Client: The target is the protein component of ribonuclease P from candidate-phylum bacteria: MLPRENRLSAEFDFRRLKRDGQRYGTPFFNLFLLSNQKDPVRFGFVVSTHVSKLATRRNRLKRILRAQIEEFLPAIRGGTWGAFWVREPALGANSQVLRQAVEQTLKRAGVLW

The starting nanobody, numbered sequentially, is: QVQLQESGGGLVQAGGSLRLSCAASGSVSSIAVAGWYRQAPGKEREFVAAIANTGYINYADSVKGRFTISRDNAKNTVYLQMNSLKPEDTAVYYCAVRLDYNTNVDYWGQGTQVTVSS

The predicted pose of the binder on its target:
């Protein structure tokens, strides 16, 4: 479970990320990143009803992505804020495919040790 | 305050192996992530490998399959096993640690020279 201090939760911060952040797209999600933010590292996750009308499926995707960020968290560069906007193809992806997509996106963005 | 001491560098022929060690001492209760960076003459410092306390391990593409990072929690020591060394691996290798991932505070060693001759 992602610790409270590492959660992005305010709607204003999500809007700021989408407006000002660097966008990194994959078939499974768009990740928006801001660097040089004040500590700590923070991540948020958006799964809309357009991805699935079933809350259980949306919550499962959020849990998978949170666990993956939690694994990488010690290696994520300080001052990184990010938010995932999940896309429909993520429903059909197993967790290892999603993990690889998350890891490679963070590497491409230069925010991993 | 944390002190890092690298050891294990030296001169080796291409194809050879070296094992680097980095011992952390001082006020060290845990290490969130530890890793190795290197700097060749005239180049910028570059990432080599990192190991996080969550079990996540990351390698630079140039060393993947040849280098192995590990740690010994009882000794607060991080290791880099370097196999199949190439002349382009010649650099000063620096150990770095972060105790708390929620800060930007990193500790760095003084570096150890690795020279790979052809």
């Amino acid at each position: 479970m992602l610790p409270r201090e590492n959660r992005l939760s305010a709607e204003f911060d999500f809007r700021r990320l989408k407006r000002d952040g660097q966008r990194y797209g994959t078939p499974f999600f768009n990740l928006f990143l801001l660097s040089n933010q004040k500590d700590p590292v923070r991540f948020g996750f958006v799964v809309s009803t357009h991805v699935s009308k079933l809350a259980t499926r949306r919550n499962r995707l959020k849990r998978i992505l949170r666990a993956q960020i939690e694994e990488f968290l010690p290696a994520i560069r300080g001052g990184t804020w990010g938010a995932f906007w999940v896309r429909e193809p993520a429903l059909g992806a197993n967790s290892q495919v999603l993990r690889q997509a998350v890891e490679q996106t963070l590497k491409r963005a230069g925010v991993l040790w | 305050q944390v002190q890092l001491q690298e050891s294990g560098g030296g001169l080796v022929q291409a194809g050879g192996s070296l094992r680097l060690s980095c011992a952390a001492s001082g006020s060290v209760s845990s290490i969130a992530v530890a890793g190795w960076y290197r700097q060749a003459p005239g180049k910028e410092r570059e990432f080599v490998a990192a190991i996080a306390n969550t079990g996540y391990i990351n390698y630079a593409d140039s060393v993947k399959g040849r280098f192995t990072i590990s740690r010994d929690n009882a000794k607060n020591t991080v290791y880099l096993q370097m196999n199949s060394l190439k002349p382009e691996d010649t650099a000063v290798y620096y150990c770095a640690v972060r105790l708390d991932y929620n800060t930007n505070v990193d500790y760095w060693g003084q570096g150890t020279q690795v020279t790979v001759s052809s």

Consultant: All structures and substitution effects here are computed, not measured.

Client: Rank Y56K+N104M+D106N against the starting nanobody: which binds more strongly?

Consultant: The start, by a wide predicted margin. Its Tyr56, in CDR2, lies against target Phe72 and Ala75 and hydrogen-bonds to Glu103. In CDR3, Asn104 and Asp106 touch target Gly78 and Trp113, respectively. The mutant has no reliable pose, so blame cannot be assigned.

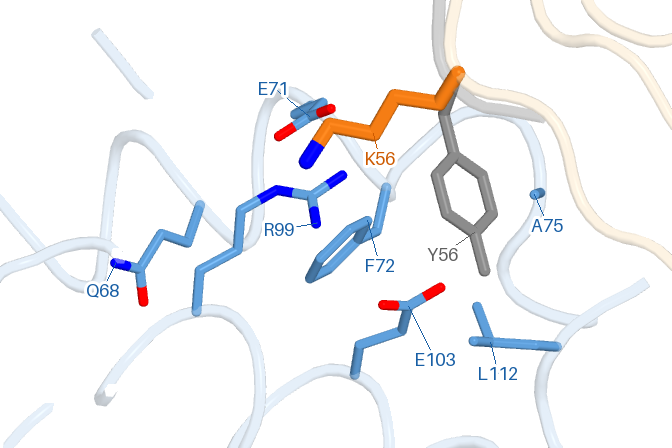
Y56K, overlaid on the starting pose near Phe72 and Glu103, with the old side chain gray, the new orange and target residues blue. Throughout, dashed lines are the polar contacts of just the one model drawn; some don't hold up in repeat predictions, and the text doesn't count them.

Client: Does binding get better or worse with V33I+Y56I?

Consultant: Much worse, the prediction says, with no dependable placement. Val33, in CDR1, nestles among target Pro74, Ala75 and Trp113. Isoleucine might crowd that spot, while at 56 it removes the ring and hydroxyl.

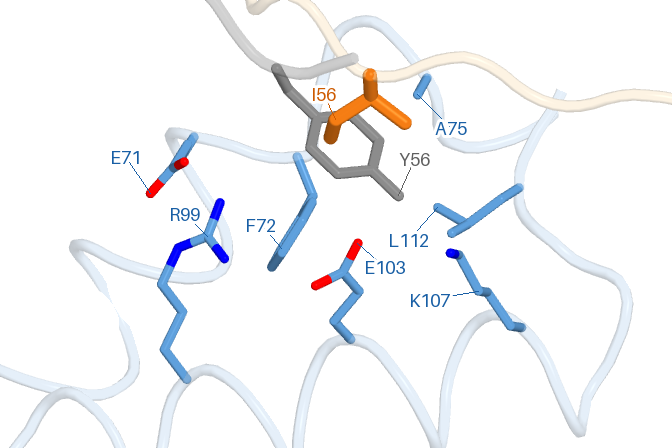
Y56I beside target Phe72, Ala75 and Glu103.

Client: What's the verdict on N53P+N102R+N104P?

Consultant: Very unfavorable: far weaker predicted binding and no settled pose. Binder Asn53 only grazes the target, but Asn102 hydrogen-bonds to target Asn6, and the backbone of Asn104 to target Asp39. Proline lacks an amide hydrogen and restricts loop shape, which may matter here.

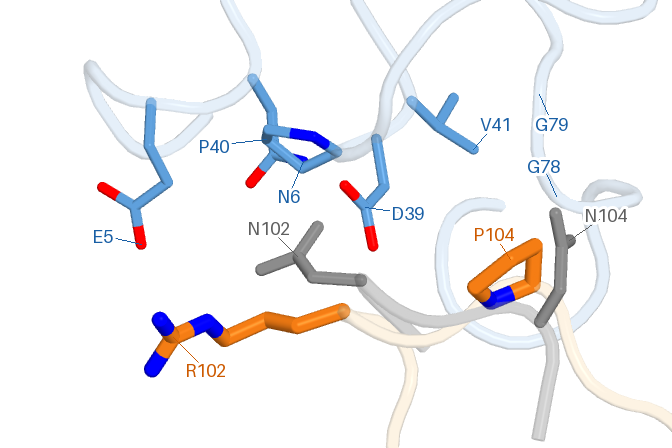
N102R and N104P near target Asn6, Asp39 and Pro40.

Client: How does A52L+T103Y rank against the start?

Consultant: The start is expected to bind far more strongly. Binder Ala52 sits against target Pro74, while Thr103 just brushes target Asp39. Leucine may not fit, but an uncertain pose and two substitutions leave that open.

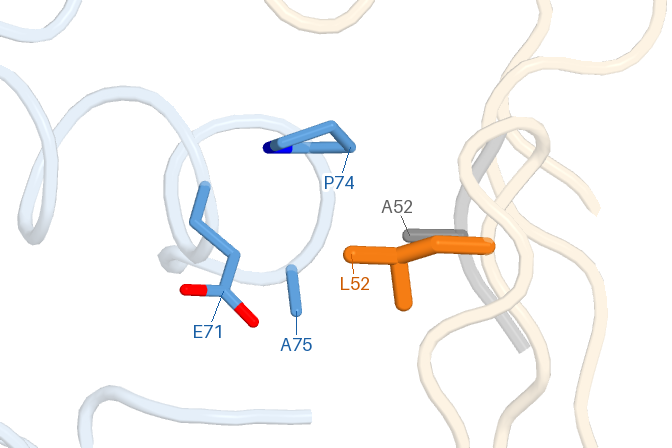
A52L beside target Glu71, Pro74 and Ala75.

Client: Is binding better or worse with N104R+D106E?

Consultant: Better, most likely. Arg104 keeps the contact with target Gly78 and adds a salt bridge to Asp39 and a hydrogen bond to the Gln37 backbone. Glu106, like the aspartate, rests on target Trp113. A long cation plausibly suits that loop's acidic residue, though the substitutions share the credit. This mutant becomes the incumbent.

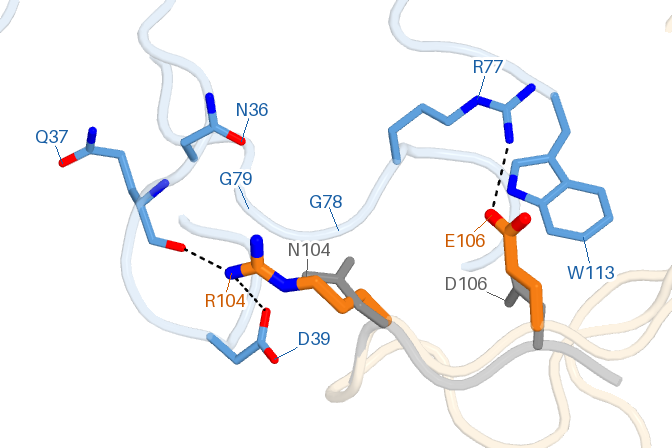
N104R and D106E among target Gln37, Asp39, Arg77 and Trp113.

Client: Your verdict on T54R+Y59D+R98D?

Consultant: Unfavorable: weaker modelled binding. Arg54 pairs with target Glu70 but gives up threonine's contacts with Glu71 and Pro74. Asp98 loses arginine's hydrogen bonds to the backbone of target Pro74 and Ile76, and scarcely reaches Trp113. Position 59 loses a marginal contact, and Tyr56 lets go of target Glu103. One new salt bridge apparently cannot repay all that.

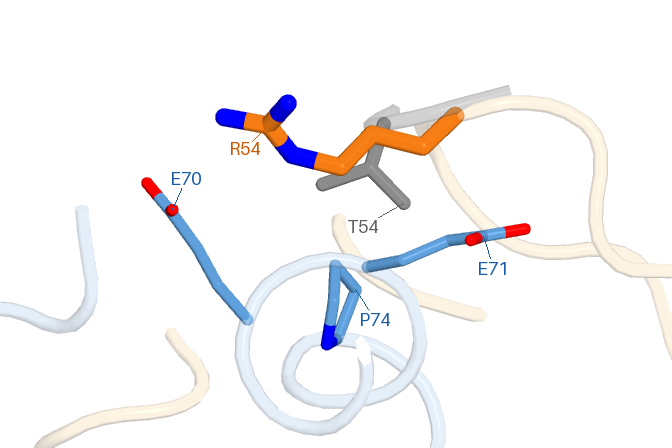
T54R near target Glu70, Glu71 and Pro74.

Client: Which binds more strongly, Y101I or the incumbent?

Consultant: The mutant is predicted to, and it takes over. Both side chains lie on target Leu73 and Pro74, so the contacts don't explain the gain. A smaller aliphatic group may fit this nonpolar patch more comfortably.

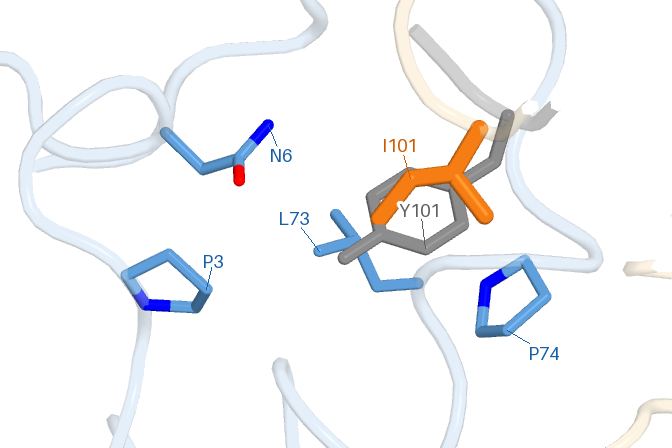
Y101I against target Leu73 and Pro74.

Client: Does Y56F help or hurt binding?

Consultant: Most likely neither, so the incumbent stays. Phenylalanine loses the hydrogen bond to target Glu103 but retains the ring's packing and adds Leu112. Binder Tyr59 and Asp61 also engage target Lys107. The hydroxyl seems dispensable.

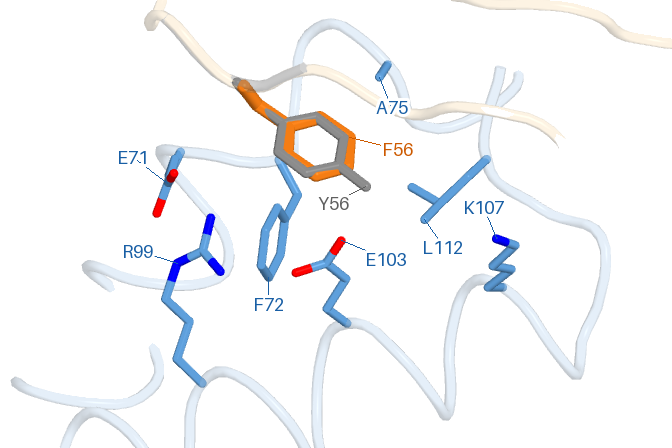
Y56F among target Phe72, Glu103, Lys107 and Leu112.

Client: What's the call on A32E+E106D?

Consultant: Strongly unfavorable in the prediction. The incumbent's Glu106 forms a salt bridge with target Arg77. The shorter aspartate loses it and most contact with Trp113, and framework Tyr37 also releases Arg77. Position 32, in CDR1, only skims target Pro74 either way, though its new charge could contribute.

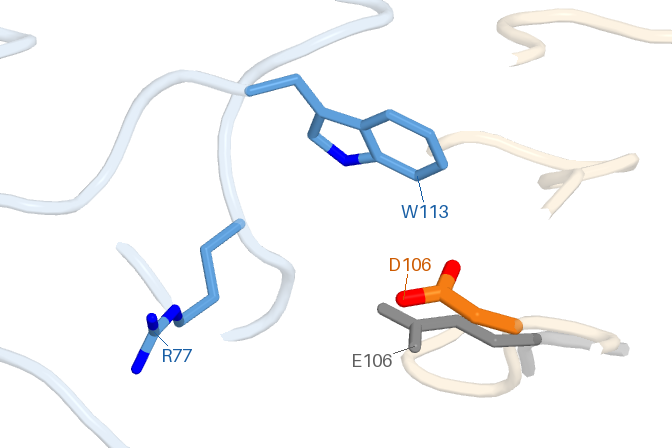
E106D beside target Arg77 and Trp113.

Client: Rank R104N+E106L against the incumbent.

Consultant: The incumbent is computed to bind far more strongly, and the mutant finds no convincing pose. It removes the charges that pair with target Asp39 and Arg77.

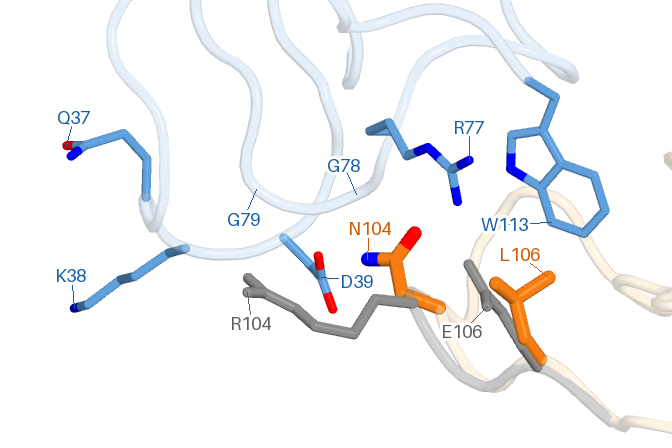
R104N and E106L, overlaid on the incumbent's pose near target Asp39, Arg77 and Trp113.

Client: Better or worse with R104N+E106D?

Consultant: Worse, most likely. These starting residues still touch target Gly78 and Trp113, but both salt bridges disappear. Only position 106 differs from the previous mutant, so an acid there appears preferable to leucine.

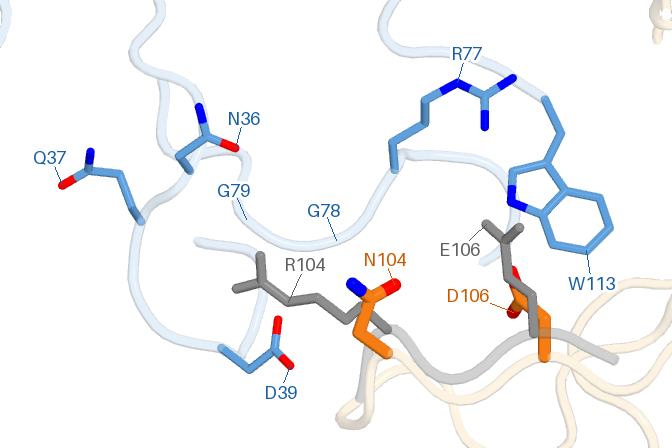
R104N and E106D near target Asp39, Gly78 and Arg77.

Client: And the verdict on I101F?

Consultant: Unfavorable: weaker predicted binding. Phenylalanine still covers target Leu73 and Pro74, but binder Glu106 loses its bridge to Arg77. Both aromatics now trail isoleucine, suggesting that a ring sits less well in this part of CDR3.

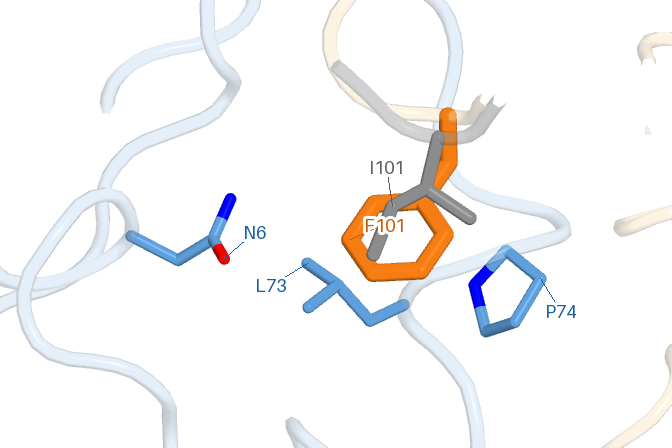
I101F near target Asn6, Leu73 and Pro74.

Client: Where does A52M+T103H rank?

Consultant: Far below the incumbent in expected binding, with no trustworthy pose. Crowding of target Pro74 by a larger residue 52 is again plausible. However, both such mutants also enlarge binder Thr103, so either position could be responsible.

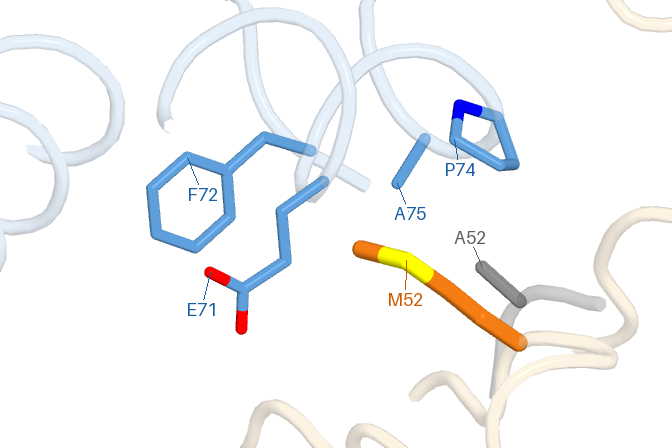
A52M beside target Pro74 and Ala75.

Client: Does Y56E improve or weaken binding?

Consultant: It is predicted to weaken it greatly, leaving the placement unresolved. Glutamate replaces a ring that packs against target Phe72 and Ala75, and brings negative charge near target Glu71 and Glu103. Lost packing and repulsion probably both count.

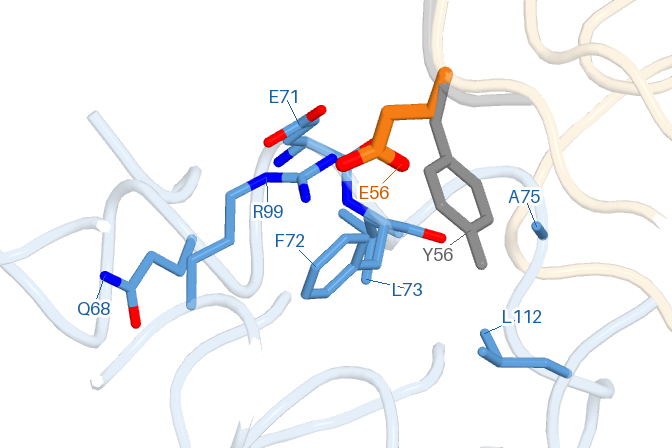
Y56E, overlaid on the incumbent's pose near target Glu71, Phe72 and Ala75.

Client: What's the verdict on Y56F+R98K+I101V?

Consultant: Favorable: stronger predicted binding, and a new incumbent. Phe56 trades the hydrogen bond to target Glu103 for contact with Leu112. Lys98 stays on target Trp113 and hydrogen-bonds to the backbone of Pro74 as well as Ile76. Val101 keeps target Leu73 and Pro74. Y56F alone is neutral, so the gain presumably involves the other substitutions, which remain unseparated.

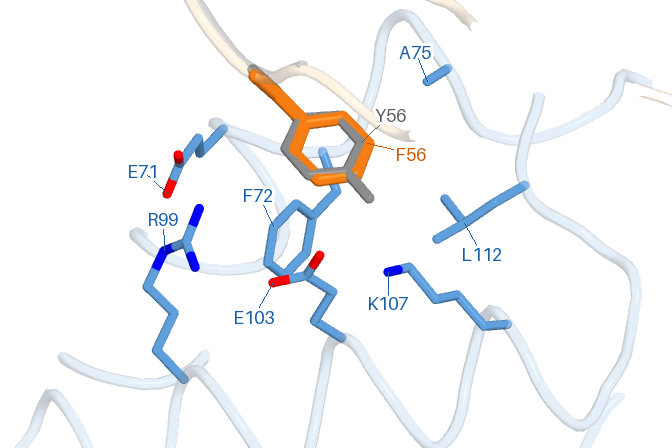
Y56F beside target Phe72, Ala75 and Leu112.

Client: Rank F56V+V97M against the incumbent.

Consultant: The incumbent is expected to bind more strongly. Val56 touches target Glu71 and Phe72 but no longer reaches Ala75, Glu103 or Leu112. Binder residue 97 hardly meets Trp113 before or after, so the missing ring is the likelier cause.

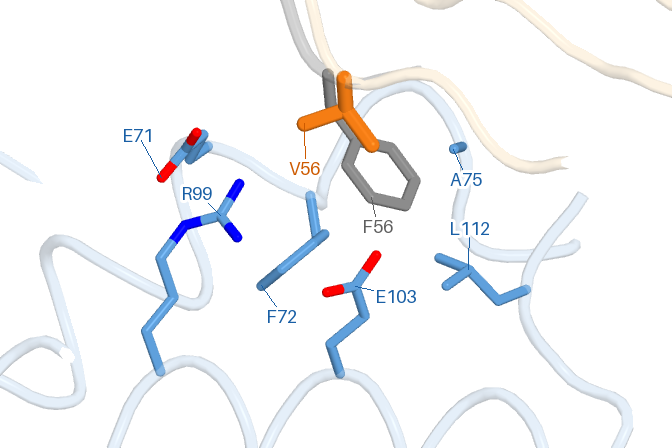
F56V near target Glu71, Phe72 and Leu112.

Client: Which design is best overall?

Consultant: The one carrying Y56F+R98K+Y101V+N104R+D106E, predicted to bind far better than the start: QVQLQESGGGLVQAGGSLRLSCAASGSVSSIAVAGWYRQAPGKEREFVAAIANTGFINYADSVKGRFTISRDNAKNTVYLQMNSLKPEDTAVYYCAVKLDVNTRVEYWGQGTQVTVSS

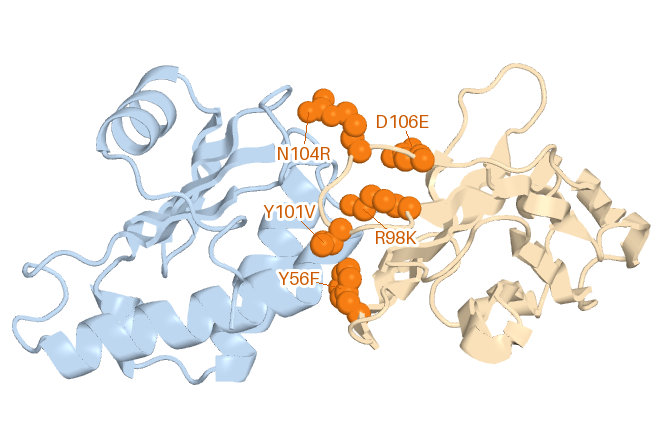
The final complex, with the target pale blue, the nanobody pale orange and side chains that differ from the start as orange spheres.

Client: What does this target want from a binder?

Consultant: The predictions favor nonpolar packing around target Pro74, Ala75 and the terminal Trp113, flanked by complementary charges. Binder Val33, Phe47, Ala50 and Ala96 surround that tryptophan, while Ala52 and Thr54 meet Pro74. Asn58 and Asn102 supply hydrogen bonds to target Lys107 and Asn6.

Position 56 does best with an aromatic ring, and 101 with a compact aliphatic side chain. Lysine or arginine at 98 donates hydrogen bonds to the target backbone. Arginine at 104 pairs with target Asp39, and glutamate at 106 reaches target Arg77.

The predictions argue against glutamate at 56, aromatics at 101 and giving up those two salt bridges. Bulk at 52 or 103, an acid at 98 and loop prolines also look risky, though they appear only alongside other substitutions.